Client: The target is a type II toxin-antitoxin system RelE/ParE family toxin from Pseudomonadota, and the binder is an 87-residue minibinder.

Target sequence: MPELEWTELARADLLAIVDYISDDNPDAAQRLKDDIEAKTAKLSEYPKLYRPGRILGTRELVVWANYVIVYSEDPFVVRILRVLHAAQQWPPAAAVSSSNPASQ

Starting binder: NQVRRFFRFVKEFEEIIRSITNPETKIEIIEEFLEILRRLLRIVKEQVKKGGNSKRYRKLIVLIRFFIDQLEEKLRRLERRLRRERR

Predicted structure:
Amino acid sequence: MPELEWTELARADLLAIVDYISDDNPDAAQRLKDDIEAKTAKLSEYPKLYRPGRILGTRELVVWANYVIVYSEDPFVVRILRVLHAAQQWPPAAAVSSSNPASQ
Amino acid sequence: NQVRRFFRFVKEFEEIIRSITNPETKIEIIEEFLEILRRLLRIVKEQVKKGGNSKRYRKLIVLIRFFIDQLEEKLRRLERRLRRERR
Repeated sequence: MPELEWTELARADLLAIVDYISDDNPDAAQRLKDDIEAKTAKLSEYPKLYRPGRILGTRELVVWANYVIVYSEDPFVVRILRVLHAAQQWPPAAAVSSSNPASQ
Repeated sequence: NQVRRFFRFVKEFEEIIRSITNPETKIEIIEEFLEILRRLLRIVKEQVKKGGNSKRYRKLIVLIRFFIDQLEEKLRRLERRLRRERR
């Protein structure tokens, strides 16, 4: 069963979201963090559960309709790459040419 | 404010941890930071009980828990790596 790993960038993404929400609703911020962590923890058991992502080699998990968890998987590791609000630009403009058509 | 001061404190933690190359020393330092964060969490929770302005303190509770979880994960990964390298 692959190990679950969070990149530094994904950790920073999650912190920014939690910090933002907790200004007005600390309980909702905590619930979102917990739900994201619970769903990403299950990816070790089901690494291919969610559809291929917009960037080739990634997959995307949606949480609370508005948050997209971008991850990669191989036999040894599931790596959480980004945590994004659905309104954020993804993929970055520089990476658009490598976008995965299957993600649509 | 307390939230900004907390973020500065965490940044200093992370700089110290990054500067340590000996993994056993790094584990010890992470454990010390965890103890500090858990004590801070208890103090802030008591302020909420006393009826202070709970939204700012409740935000601080969420953030302290966030960094406790992050450090616990880092500690587990480091301990696992040490066991593999020592075999």

How does the binder sit?

Consultant: Every structure and binding outcome here is computed rather than measured. The binder lays its third helix across the target's helices and an adjoining strand. In the middle, binder F66 rests on target L14, L15 and K33, while binder F7 and F67 touch target L15. At one end, binder R58 and K59 form salt bridges with target D27, D19 and D23. Toward the other, binder D69, E73, R77 and R80 pair with target K33, R11, E5 and E3, respectively. This design is our template until a variant surpasses it.

Client: What happens with L63N and E73K?

Consultant: Predicted affinity falls sharply, and the variant finds no reliable pose. Binder L63 grazes target L15, V18 and D19, so asparagine puts a polar group by a partly greasy patch. Lysine also reverses the charge that pairs with target R11. Either could be responsible.

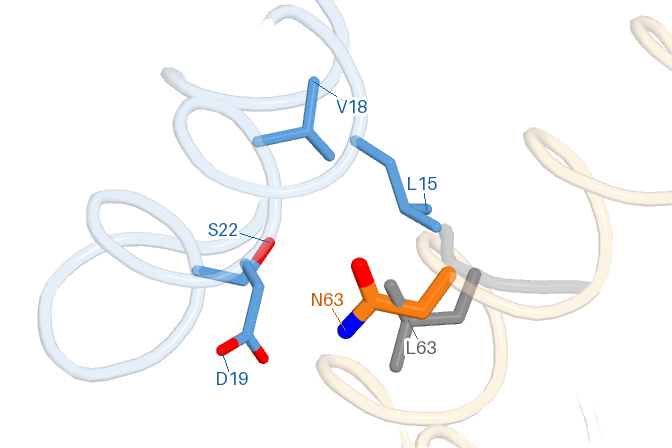
Binder change L63N beside target L15, V18 and D19, with the old side chain gray, the new one orange and target residues blue. Throughout, dashed lines are the polar contacts of just the one model drawn; the text counts only contacts that most of the models share.

Client: And E73K with F67Q?

Consultant: Computed binding goes down. Binder Q67 loses the phenylalanine's contact with target L15. Binder K73 trades target R11 for a salt bridge to E37, but sits near the target's positive K33. Binder R77 also loses its bridge to target E5. The new pairing apparently cannot cover these costs.

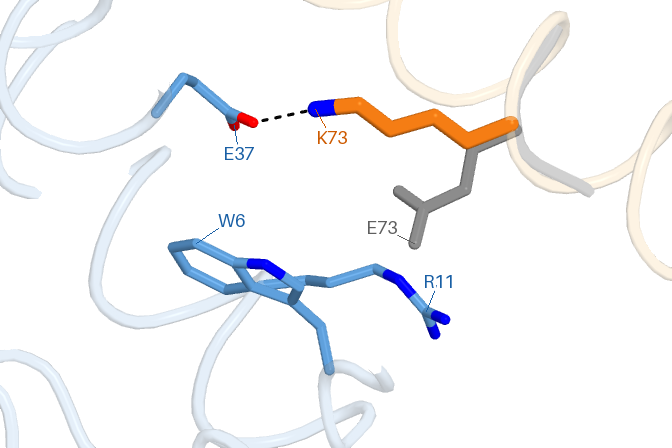
Binder change E73K with target W6, R11 and E37.

Client: How do K59E and R65K fare?

Consultant: They are predicted to be strongly deleterious, leaving no dependable pose. Binder K59 bridges target D19 and D23 and hydrogen-bonds to the D19 backbone, so glutamate would face acids there. That seems likelier to matter than the conservative swap at binder R65, which only brushes target Q30.

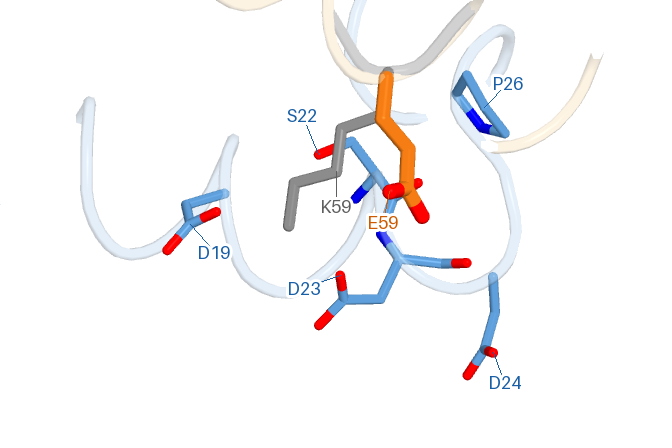
Binder change K59E, overlaid on the template's pose, with target D19, S22 and D23.

Client: What about F66M with Q70E?

Consultant: This variant is far inferior by the score. Binder M66 keeps target L14, L15 and K33 and adds V18, while binder E70 lies against target R11, which the glutamine only skims. These contacts do not explain the drop.

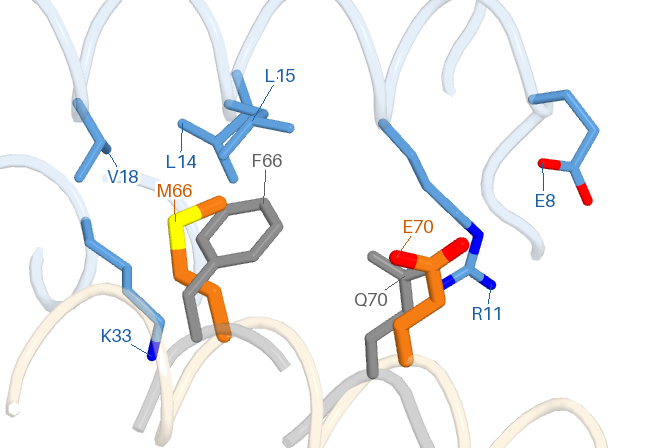
Binder changes F66M and Q70E with target R11, L14, L15, V18 and K33.

Client: What do F7K and D69I do?

Consultant: Predicted binding is weaker. Binder K7 forms a salt bridge with target D19 but gives up the ring's packing on L15 and D19. Binder I69 loses the bridge to target K33 and hardly reaches it or E37. Lost packing may contribute, though the two effects cannot be separated.

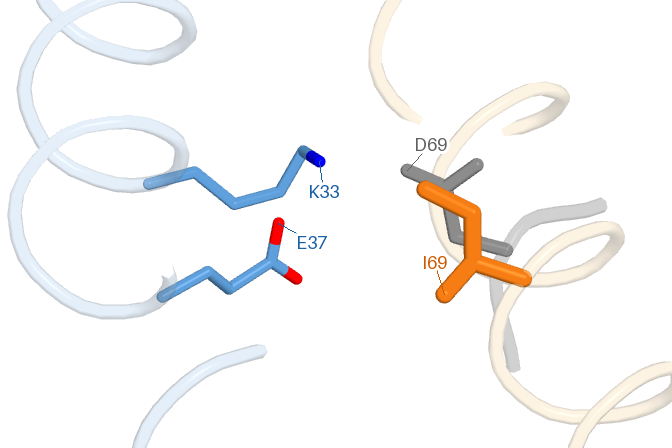
Binder change D69I with target K33 and E37.

Client: And D69N with E73Y?

Consultant: The pair is predicted to be about neutral, so the template stays. The salt bridges to target K33 and R11 go, but so does the acid near target E37. Binder Y73 leans on target W6 and hydrogen-bonds to its backbone. Either those bridges contribute little or the gains offset them.

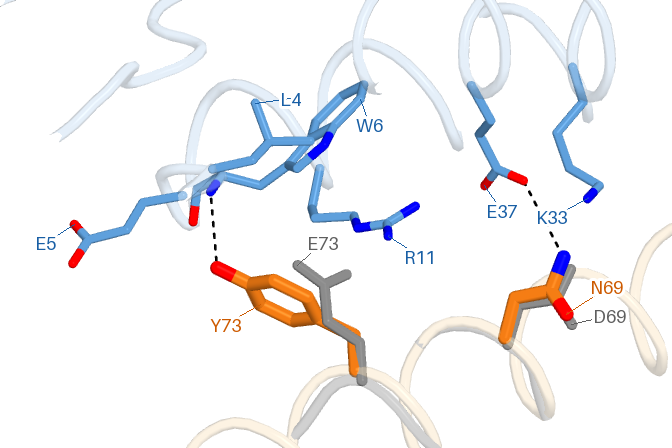
Binder changes E73Y and D69N with target W6, R11, K33 and E37.

Client: How about V62E and D69T?

Consultant: Computed binding goes down steeply, and no convincing pose emerges. Binder V62 sits on target P26, so glutamate would bring charge onto a nonpolar contact near the target's acidic D27. Threonine gives up the bridge to target K33, but the neutral variant with D69N does too, making V62E the stronger suspect.

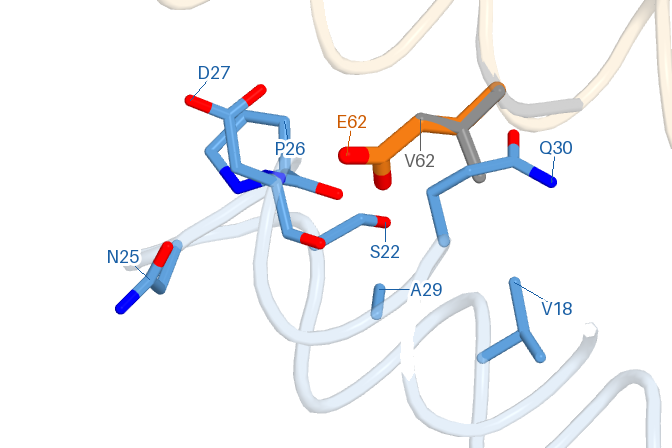
Binder change V62E, overlaid on the template's pose, with target P26, D27, A29 and Q30.

Client: What comes of L63F with E73Y?

Consultant: Predicted affinity falls a long way. Binder Y73 again bonds to the target W6 backbone, and binder F63 presses on target L15 and D19. However, binder F7 loses both of those residues, and binder K59 loses its bond to the D19 backbone. The larger ring at 63 probably crowds its neighbours.

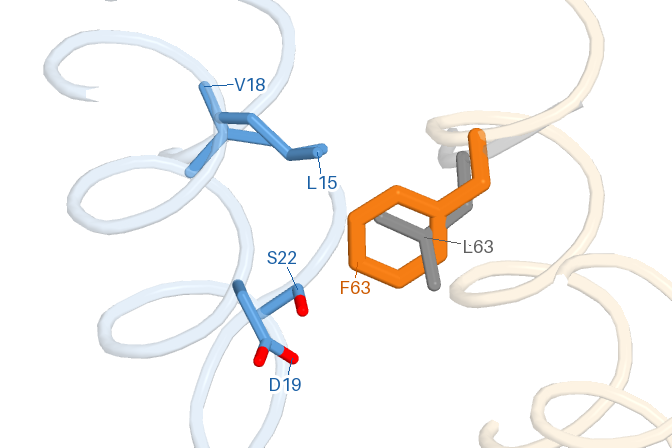
Binder change L63F with target L15, V18, D19 and S22.

Client: And F66L with Q70P?

Consultant: Predicted binding is much weaker. Binder L66 keeps the contacts with target L14, L15 and K33, and binder P70, like the glutamine, just grazes target R11. Proline tends to distort a helix, which may be why binder K59 loses its bond to the target D19 backbone and binder R77 its bridge to target E5.

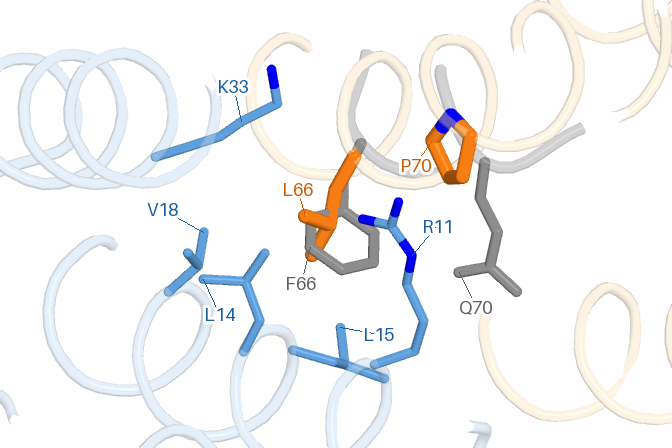
Binder changes F66L and Q70P with target R11, L14, L15 and K33.

Client: What is the effect of F66I and F67S?

Consultant: Together they are predicted to be highly deleterious. Binder I66 gains target V18 but loses L14, and the small binder S67 scarcely reaches target L15. Thinner coverage of those leucines is a plausible cause, and branched isoleucine may fit the site poorly.

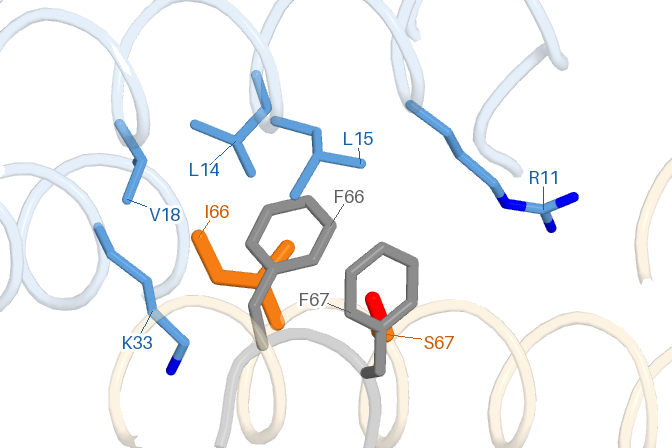
Binder changes F66I and F67S with target L14, L15, V18 and K33.

Client: How do K59I and F66Y compare with the template?

Consultant: They are far inferior by the score, with no trustworthy pose. Isoleucine cannot replace the lysine's bridges to target D19 and D23, and tyrosine brings a hydroxyl toward target L14 and L15. Both variants lacking binder K59 lose their pose, suggesting that it is an anchor, though each carries another change.

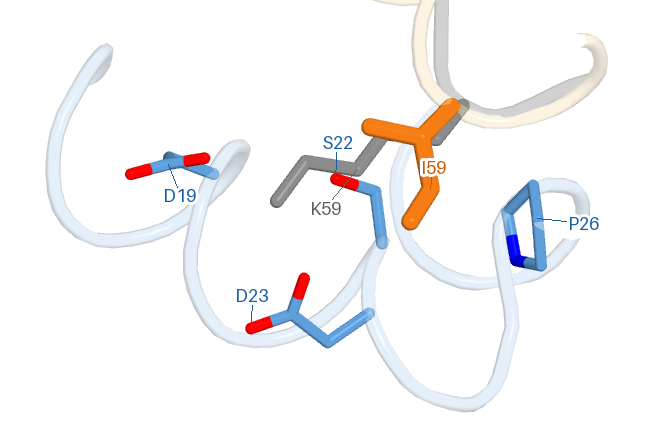
Binder change K59I, overlaid on the template's pose, with target D19, S22 and D23.

Client: What about L63R and R65F?

Consultant: Computed binding goes down drastically, and the pose is again uncertain. Binder L63 and R65 touch the target only lightly, the latter at Q30. Arginine at 63 might reach target D19 but would put bulk and charge beside L15 and V18. With the asparagine and phenylalanine results, this suggests leucine suits that space.

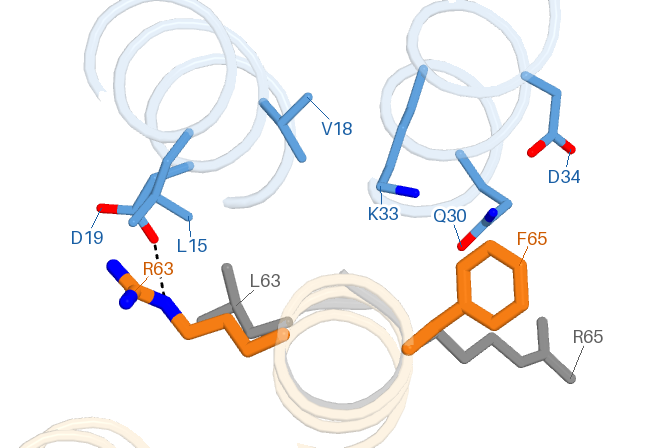
Binder changes L63R and R65F with target L15, V18, D19 and Q30.

Client: And F66L with R80F?

Consultant: Predicted affinity rises, and this becomes the template. Binder L66 holds target L14, L15 and K33 and adds V18. Binder F80 lies against target E3 in place of the salt bridge. Elsewhere, binder R18 pairs with target E8 and binder V62 reaches target A29, while binder F67 leaves target L15. The helix may seat better, but neither change can be credited alone. Leucine's presence here also points to proline as the problem in the earlier F66L variant.

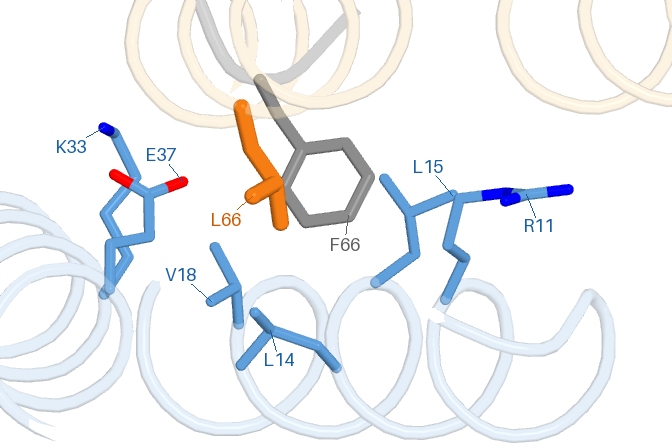
Binder change F66L with target L14, L15, V18 and K33.

Client: What do D69Y and R77Q do on that template?

Consultant: Predicted binding is stronger, so both are carried forward into a new template. Binder Y69 gives up the bridge to target K33, but packs on target W6 and E37 without the aspartate's like charge. Binder Q77 still lies on target E5, losing the bridges to E3 and E5 but also the positive charge near target R79. Binder R81 now pairs with E5, although it too approaches R79. Aromatic packing and relief of repulsion may both help.

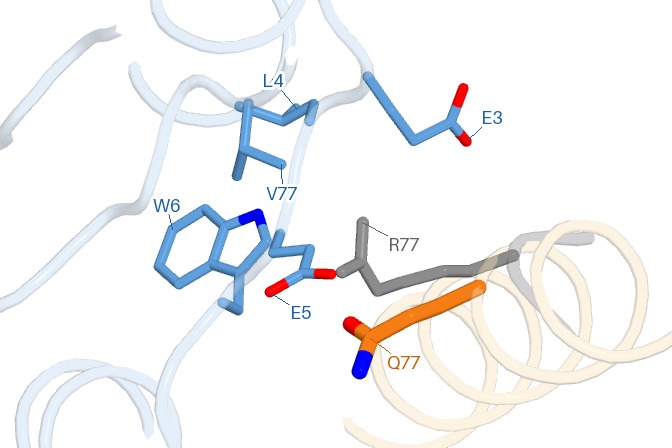
Binder change R77Q with target E3, L4, E5 and W6.

Client: How do Q70T and E73Q fare?

Consultant: The variant is far inferior by the score. In this template, binder Q70 hydrogen-bonds to the target R11 backbone. Threonine touches target R11 and W6 but lacks that bond, and binder L66 slips off target L15. Binder Q73, where glutamate only brushes target L4, packs on L4 and bonds to W6, apparently without making up the loss.

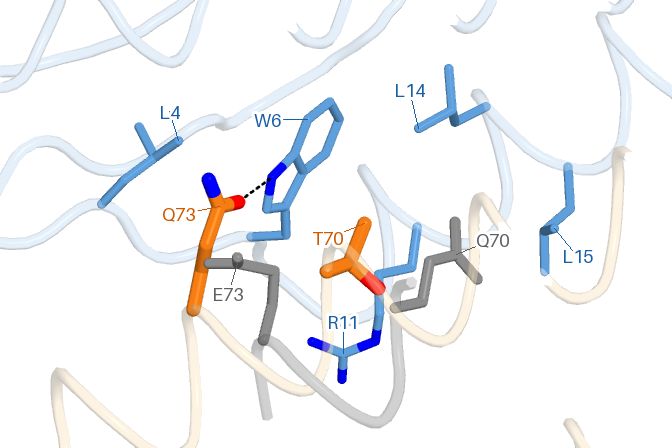
Binder changes Q70T and E73Q with target L4, W6 and R11.

Client: And L66N with E73A?

Consultant: Predicted affinity falls heavily, and no pose is well supported. Binder E73 has little target contact to lose, whereas binder L66 covers target L14, L15, V18 and K33. A polar amide in that hydrophobic centre is the likelier cause.

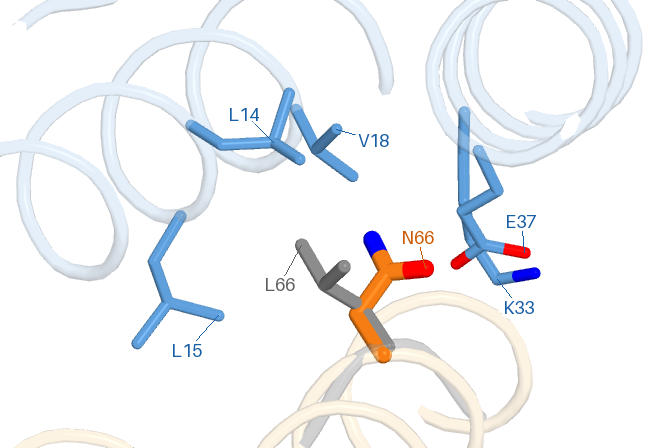
Binder change L66N, overlaid on the template's pose, with target L14, L15, V18 and K33.

Client: What about Q70T with E79K?

Consultant: Computed binding goes down markedly. Binder position 79 makes no lasting target contact with either side chain. Binder T70 again touches target R11 without the backbone bond. Two large drops sharing Q70T suggest that the glutamine's reach matters.

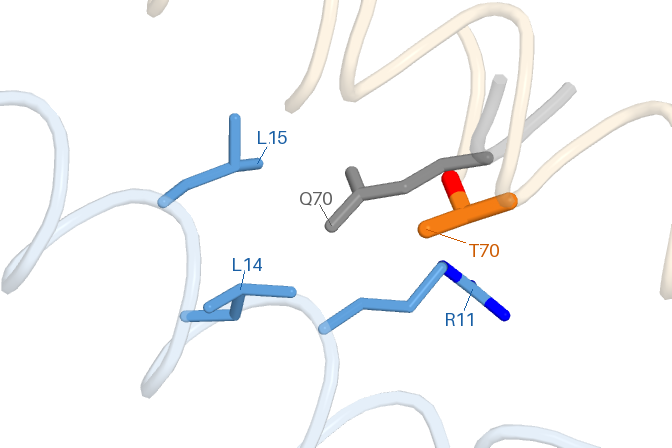
Binder change Q70T with target R11, L14 and L15.

Client: And E28Q with E85A?

Consultant: They are predicted to be essentially neutral, and the template stays. Binder positions 28, in the second helix, and 85, near the end of the third, make no persistent target contact before or after, which fits the result.

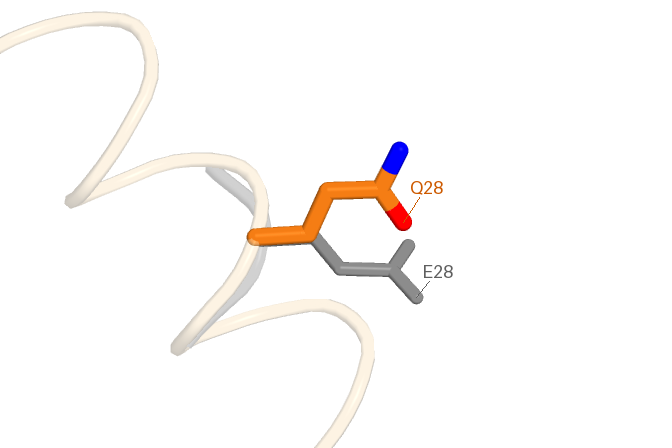
Binder change E28Q, with no target residue close enough to be drawn.

Client: Which design comes out best overall?

Consultant: The one carrying F66L, D69Y, R77Q and R80F. Its predicted binding is stronger than the starting design's, and its interface is modelled with confidence.

Final binder: NQVRRFFRFVKEFEEIIRSITNPETKIEIIEEFLEILRRLLRIVKEQVKKGGNSKRYRKLIVLIRLFIYQLEEKLRQLEFRLRRERR

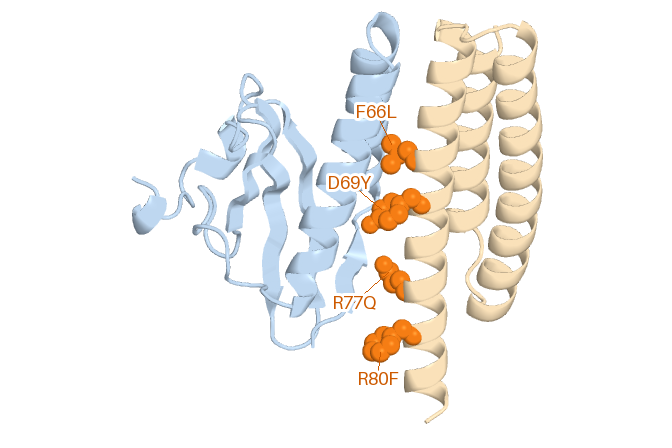
The whole final complex, with the target pale blue, the binder pale orange and side chains that differ from the start as orange spheres.

Client: So what does this target want from a binder?

Consultant: The changes come in pairs, so individual preferences are inferences. The predictions favor a hydrophobic centre on target L14, L15 and V18, with leucines at binder 63 and 66 and phenylalanine at binder 7 alongside. They favor lysine at binder 59 for target D19 and D23, and a small nonpolar residue such as valine at binder 62 on target P26. Further along, they favor glutamine at binder 70 for the target R11 backbone and tyrosine at binder 69 against target W6 and E37. By the target's strand, uncharged binder Q77 and F80 serve well, with nearby binder arginines pairing with target E3 and E5.

They disfavor removing the positive charge at binder 59, an acid at 62, polar or bulkier residues at 63, asparagine at 66, and proline or threonine at 70. Methionine, isoleucine and tyrosine at 66 also appear only in variants with much weaker predicted binding, so a hydrophobic side chain alone may not be enough there.